# Fitting a helical minibinder to a Sporocytophaga ABC transporter

This site on an ABC transporter from Sporocytophaga asks a binder to match several kinds of chemistry at once. A helix presents aliphatic side chains close to a lysine and an arginine, while neighbouring loops mix aromatic rings with exposed backbone groups. A binder has to cover the nonpolar surface without leaving polar groups stripped of water and unpaired.

Target sequence: MLEKDQAHISFEDAVKGIDYKTAGKSETIFPYNIWQLSSHIQFTQKDILEFCTNTKYQEPKWPDDYWPADTEPTIQQWQECLRNFKEDRNSFVNLIKDSSSNLLAPIPNGTGQNLLREAILICDHTAYHTGQIVLLRKLLRIW

Starting binder sequence: QDDDDDEDFARILQALKEIVAEAAAGELSTDEIARFIDAFDFLIPHHKDMSPEEMEEFISLMEELASLAES

Folding the sequences together gives this model.
Amino acid sequence: MLEKDQAHISFEDAVKGIDYKTAGKSETIFPYNIWQLSSHIQFTQKDILEFCTNTKYQEPKWPDDYWPADTEPTIQQWQECLRNFKEDRNSFVNLIKDSSSNLLAPIPNGTGQNLLREAILICDHTAYHTGQIVLLRKLLRIW
Amino acid sequence: QDDDDDEDFARILQALKEIVAEAAAGELSTDEIARFIDAFDFLIPHHKDMSPEEMEEFISLMEELASLAES
């Protein structure tokens, strides 16, 4: 009996080849565009990283701070979103790999949360919205 | 003779058929199948105007997709 497990479709795979104009394209069948979903993914990852690492962390205002104000990005906003996602993911991975990090220790900003739980939260949230991006690209006929 | 609404439901069904086909071909992990189920579950409340025939086909495809996630 053969079972095939494939690598997960990553956020980078879901937005591969998408420029800022396509990311800002709205589709009436789906309530978010690729830019809105991508910006939300990047912001939430950054927020979790700040929660884990910044002694002066201040919780963003839900929901407005977690979603972009503009429905259409500039080219600079799109490029920064993709770059910051990669940089912040690398920062979080390095935090987890640091031998001085205790994955189960309470995060000082939290009420019992630890790095392992926050890593799972980043992965689950990113994967959830990545599925929405791929579905949206299929609906737009650009997948 | 406004066919645009029919086209919207056809697009949703076609996207779901493509994902079911990918799942049946073993091209999606069980986690990826679950994410697509969640994406369709999120999408459908925004498009409640499917004909009874379209809704029946959608439900059948979603059941097939869910079955593939369990195998």

The 71-residue minibinder meets the site mainly through its first two helices. Each step makes one or more substitutions in the working design, meaning the best design so far, and is compared with it. All structures and binding effects described here are computed predictions rather than laboratory measurements.

## Step 1: E22L

With E22L, the binder is predicted to rank below the working design. Glu22, in binder helix 1, forms a salt bridge with target Lys138. Leucine cannot pair with that charge, and the variant has no reliable placement on the target. Losing the salt bridge is a plausible cause, and Glu22 stays.

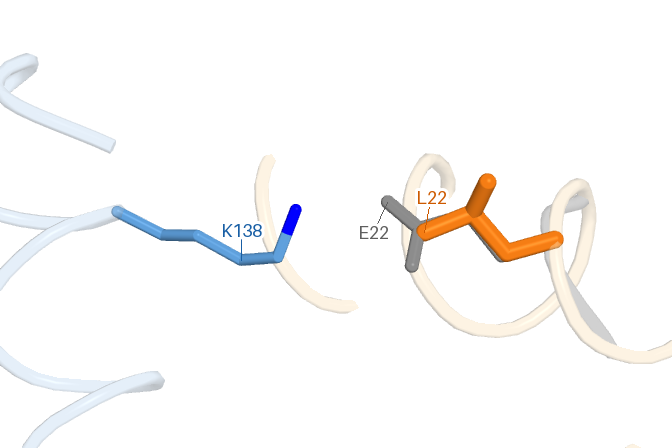
E22L beside target Lys138, with the variant laid onto the earlier pose, the old side chain in gray, the new one in orange and the target in blue. The close-ups each come from a single predicted structure, whose polar contacts are dashed; the text follows the consensus of the predictions, so the two can differ.

## Step 2: D8E and R35K

In a word, the prediction for D8E with R35K is worse. Asp8 in binder helix 1 rests against target Ile29, and Arg35 in helix 2 against target Ala127. Both substitutions preserve charge, yet the modelled complex becomes uncertain. Side-chain length or shape may matter, although neither change can be blamed individually. Both are dropped.

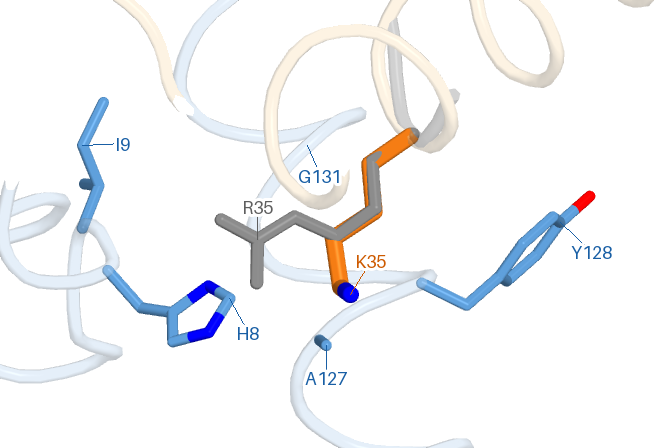
R35K overlaid on the earlier pose, with target His8, Ile9, Ala127, Tyr128 and Gly131.

## Step 3: F36W

For the complex, F36W is predicted to be a strongly affinity-enhancing change. Phe36 in binder helix 2 touches target Val134, whereas tryptophan also reaches Leu135 and Lys138. The larger indole probably covers more of the target helix, where even lysine offers a nonpolar stretch of side chain.

The gain comes despite binder Arg11 losing its salt bridge to target Glu27, and binder Glu32 losing its packing and backbone hydrogen bond with target Ile9. Trp36 joins the working design.

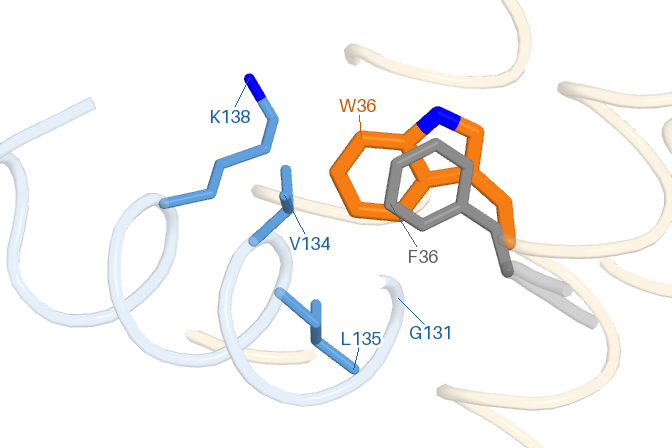
F36W with target Gly131, Val134, Leu135 and Lys138.

## Step 4: R11A

With R11A, the binder is expected to rank far below the working design. Arg11 in binder helix 1 lies against target Ile29 and hydrogen-bonds to the backbone of target Leu139. Alanine has neither the reach nor a side-chain donor, which may explain why no dependable binding geometry emerges. Arg11 is retained.

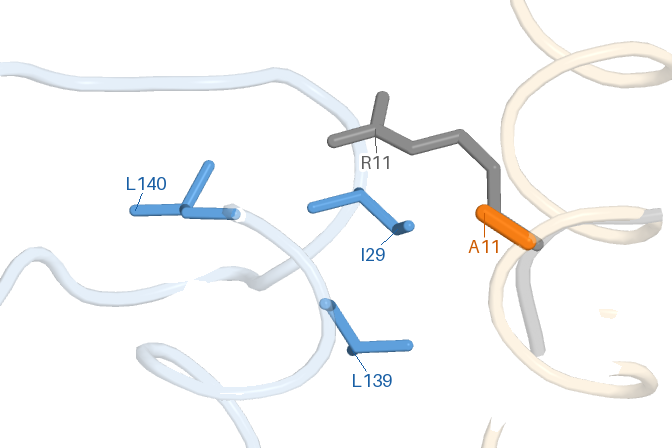
R11A overlaid on the earlier pose, with target Ile29, Leu139 and Leu140.

## Step 5: D4Y and E32F

Summed up briefly, the computed result for D4Y with E32F is much worse. Asp4 in binder helix 1 has no lasting contact with the target, and Glu32 in helix 2 only grazes target Ala7 and His8. The variant cannot be placed with confidence. Such sparse original contacts do not explain so large a loss, and neither substitution is kept.

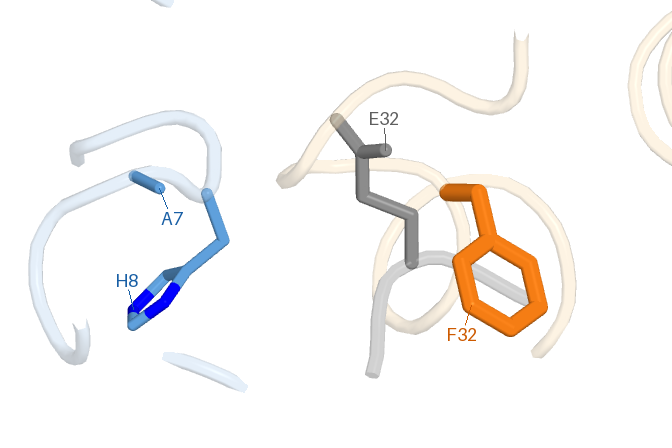
E32F overlaid on the earlier pose, with target Ala7 and His8.

## Step 6: D8T

D8T is modelled as a strongly affinity-reducing change. In the working design, binder Asp8 hydrogen-bonds to target Thr28 and leans on Ile29. Threonine preserves the Ile29 contact but loses the hydrogen bond. Its branched side chain is also generally unfavorable in helices, so both effects may contribute. Asp8 stays.

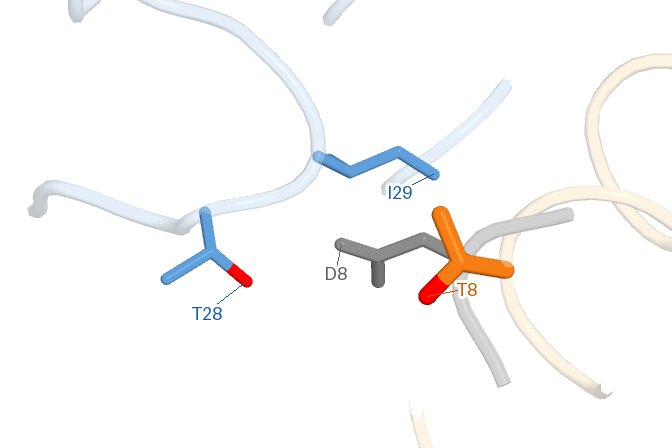
D8T with target Thr28 and Ile29.

## Step 7: D8F

With D8F, the predicted ranking falls far below the working design. A bulky ring replaces the binder carboxylate beside target Thr28 and Ile29, and the complex has no well-defined arrangement. Phenylalanine cannot supply the hydrogen bond that threonine also lost, and it may be too large to sit against this loop. The substitution is discarded.

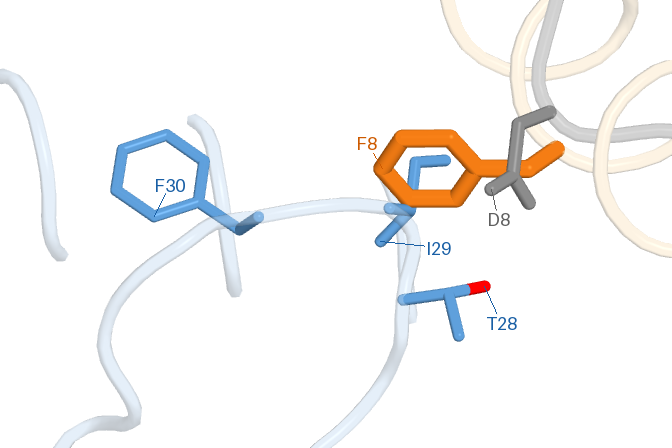
D8F overlaid on the earlier pose, with target Thr28, Ile29 and Phe30.

## Step 8: L43F

The short verdict on L43F is much worse predicted binding. Leu43 in binder helix 2 fits against target Phe30 and Leu135, between a loop and the helix. Phenylalanine is also hydrophobic but is larger and flatter, and it yields no trustworthy pose. The space probably selects for shape as well as nonpolar character, and Leu43 remains.

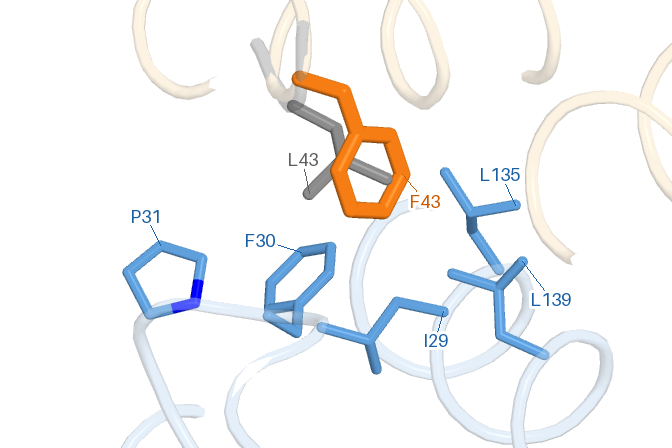
L43F overlaid on the earlier pose, with target Ile29, Phe30, Pro31, Leu135 and Leu139.

## Step 9: R35Q

In the modelled complex, R35Q is an affinity-enhancing change. Binder Arg35 contacts target His8 and Ala127. Glutamine sits against target His8 and Ile9 and hydrogen-bonds to the backbones of Ile9 and Ala127. Its amide can both donate and accept, which appears to suit this meeting of loop and helix.

Binder Glu32 also regains contact with target Ile9, while binder Trp36 picks up target Ile9 and Trp143. Gln35 is carried forward with Trp36.

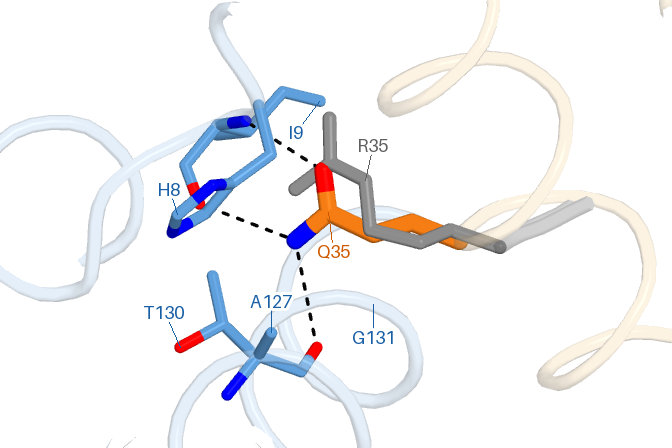
R35Q with target His8, Ile9, Ala127, Thr130 and Gly131.

## Step 10: I12Q and F42M

With I12Q and F42M, the binder is predicted to rank far below the working design. Ile12 in binder helix 1 only brushes target Ile29 and Leu139, but Phe42 in helix 2 nestles among target Phe30, Pro31, Tyr32 and Gln132. The variant's placement is unresolved. Losing ring packing could be responsible, as could making position 12 polar, and both changes are dropped.

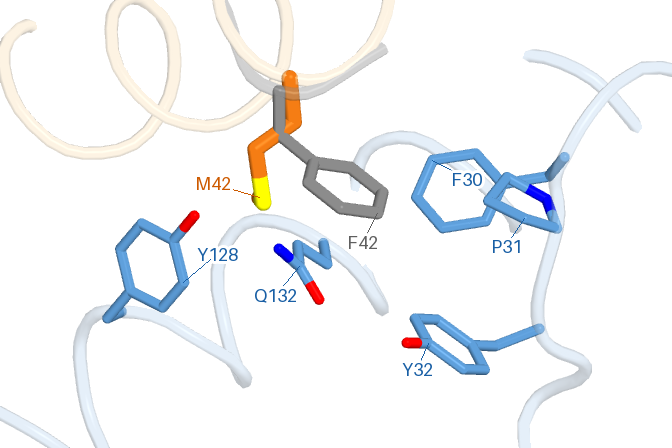
F42M overlaid on the earlier pose, with target Phe30, Pro31, Tyr32, Tyr128 and Gln132.

## Step 11: E63D

Put briefly, the prediction for E63D is much worse. Position 63 lies in binder helix 3, where neither acid makes a persistent target contact. Even so, the pose shifts: binder Ser29 loses its hydrogen bond to the target Ala7 backbone, and binder Trp36 and Ala39 part from target Trp143 and Gly131, respectively. Aspartate's lower helix propensity might act indirectly through the binder's fold. Glu63 is kept.

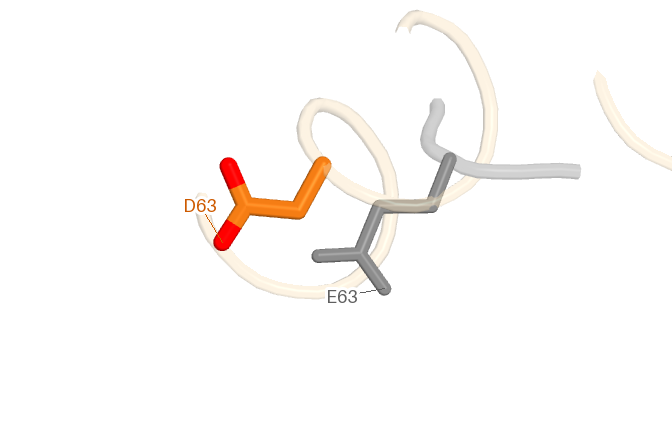
E63D, with no target residue near enough to be drawn.

## Step 12: A15V

A15V is computed to be a roughly affinity-neutral change. Ala15 in binder helix 1 touches target Lys138, and valine adds Leu139. Binder Arg11 gains contact with target Leu139 and a hydrogen bond to the Lys138 backbone, but also approaches the like charge of target Arg141.

Meanwhile, binder Glu18 and Ile19 lose their packing against target Lys138, and binder Trp36 loses target Ile9. Gains and losses seem to cancel, and the working design keeps Ala15.

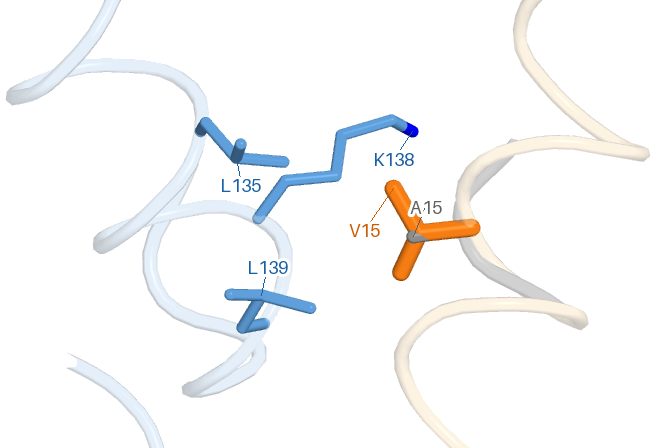
A15V with target Leu135, Lys138 and Leu139.

## Step 13: F40M

With F40M, the binder is expected to rank alongside the working design. Either side chain at this position in binder helix 2 contacts target Leu135, and in the variant binder Ala39 also touches target Gln132. Nonpolar contact seems sufficient here, with no need for a ring. Without a clear gain, Phe40 stays.

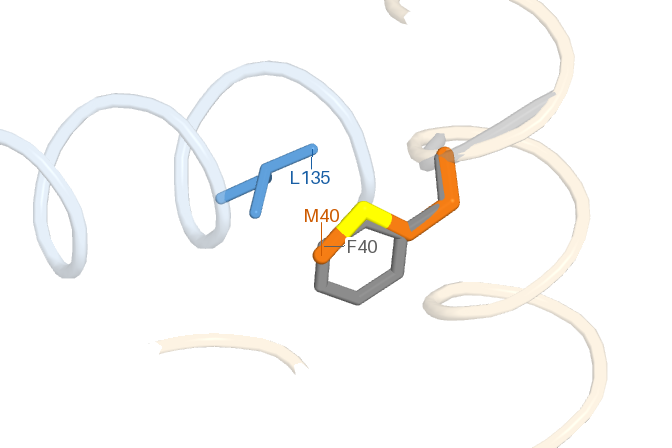
F40M with target Leu135.

## Step 14: I12L and A39R

In short, I12L with A39R is predicted to be much worse. Ala39 in binder helix 2 sits against target Gly131 and Leu135, while binder Ile12 lightly touches target Ile29 and Leu139. The variant adopts a different pose in which neither new residue holds a target contact. Arginine probably cannot fit where the helices approach so closely, though I12L may contribute. Neither is adopted.

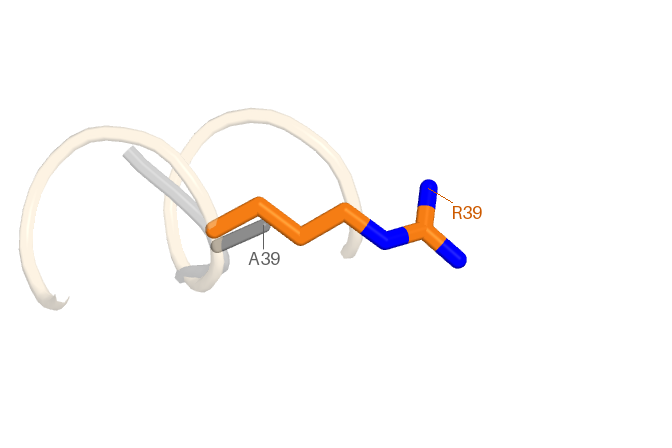
A39R with the old binder laid onto the new pose and no target residue near enough to be drawn.

## Step 15: D8A

For the complex, D8A is a predicted affinity-reducing change. Binder Asp8 now contacts target Ile29 without the earlier Thr28 hydrogen bond, and alanine keeps that contact, so the contacts do not explain the loss. Together with the other substitutions here, this suggests a preference for aspartate that goes beyond that bond. Asp8 remains.

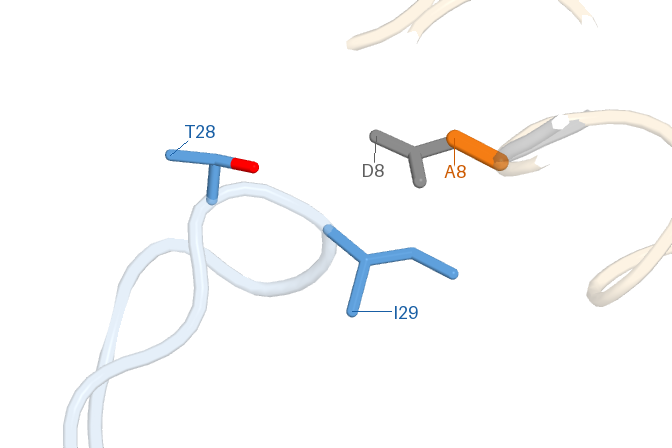
D8A with target Thr28 and Ile29.

## Step 16: R11K and F42N

With R11K and F42N, the computed ranking is far below the working design. Binder Lys11 still touches target Ile29 but lacks arginine's hydrogen bond to the Leu139 backbone. Binder Asn42 contacts target Tyr128 in place of Phe30, Pro31, Tyr32 and Gln132.

Binder Ile19 and Asp38 also lose target Lys138 and Tyr128, respectively. The missing hydrogen bond and the missing ring could each matter, and the pair is discarded.

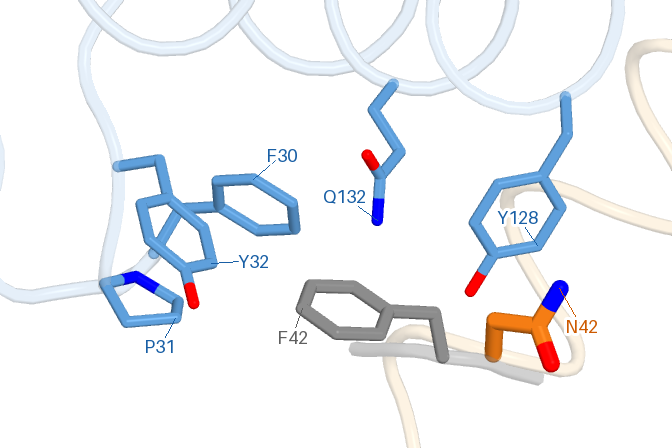
F42N with target Phe30, Pro31, Tyr32, Tyr128 and Gln132.

## Step 17: D31G and K48P

In a word, the prediction for D31G with K48P is better. Asp31, near the start of binder helix 2, rests against target Ala7 and His8, whereas glycine forms a backbone-to-backbone hydrogen bond with Ala7. Removing the side chain may let the main chains approach more closely.

Binder loop position 48 has no stable target contact before or after, although proline could stiffen the loop. The contributions cannot be separated, and both substitutions are carried forward.

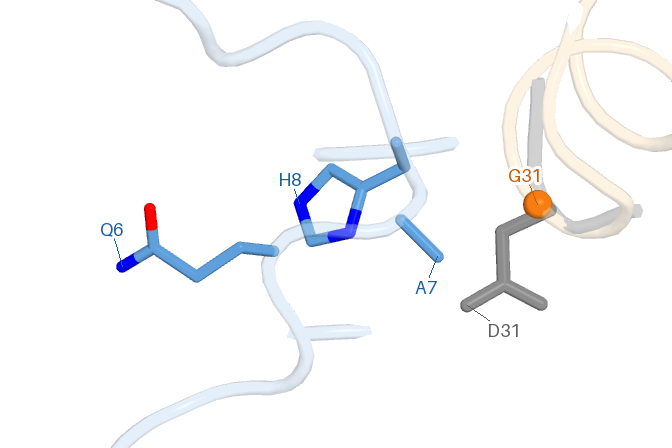
D31G with target Gln6, Ala7 and His8.

## The resulting design

The best design overall carries D31G, R35Q, F36W and K48P. It is predicted to bind far better than the starting binder, with a confidently modelled interface.

Final binder sequence: QDDDDDEDFARILQALKEIVAEAAAGELSTGEIAQWIDAFDFLIPHHPDMSPEEMEEFISLMEELASLAES

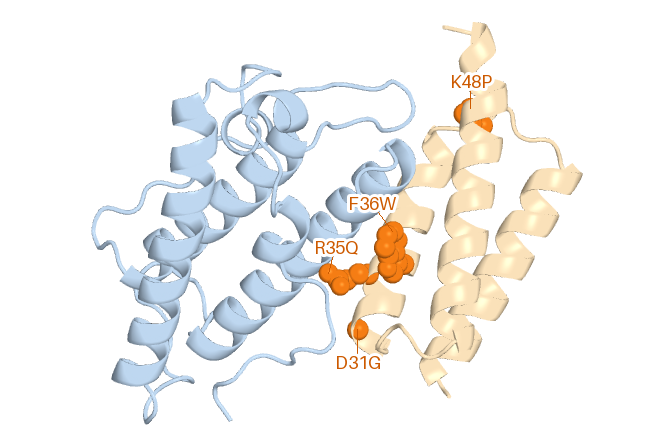
The whole final complex, with the target in pale blue, the binder in pale orange and side chains that differ from the start as orange spheres.

## What this target wants from a binder

The predictions favor a closely fitted nonpolar face on binder helix 2. Tryptophan at position 36 covers target Val134, Leu135, Lys138 and Trp143, and leucine at 43 spans target Phe30 and Leu135. Binder position 40 accepts phenylalanine or methionine. A small residue at 39, facing target Gly131, and an aromatic ring at 42, against target Phe30 to Tyr32, also appear preferred, though that evidence comes from paired substitutions.

Around this face, the predictions favor hydrogen bonds to the target backbone: binder Gln35 to target Ile9 and Ala127, and binder Arg11 to target Leu139. Binder Gly31, favored together with Pro48, adds a bond to target Ala7. Binder helix 1 does best keeping Asp8 and Glu22, although in the final model it is Glu18 that pairs with target Lys138 and Arg141.

The predictions argue against phenylalanine at binder position 43, removing the arginine at 11 and, less certainly, a long charged residue at 39 or loss of the ring at 42. They also advise care away from the interface, where even the conservative E63D carries a large predicted cost.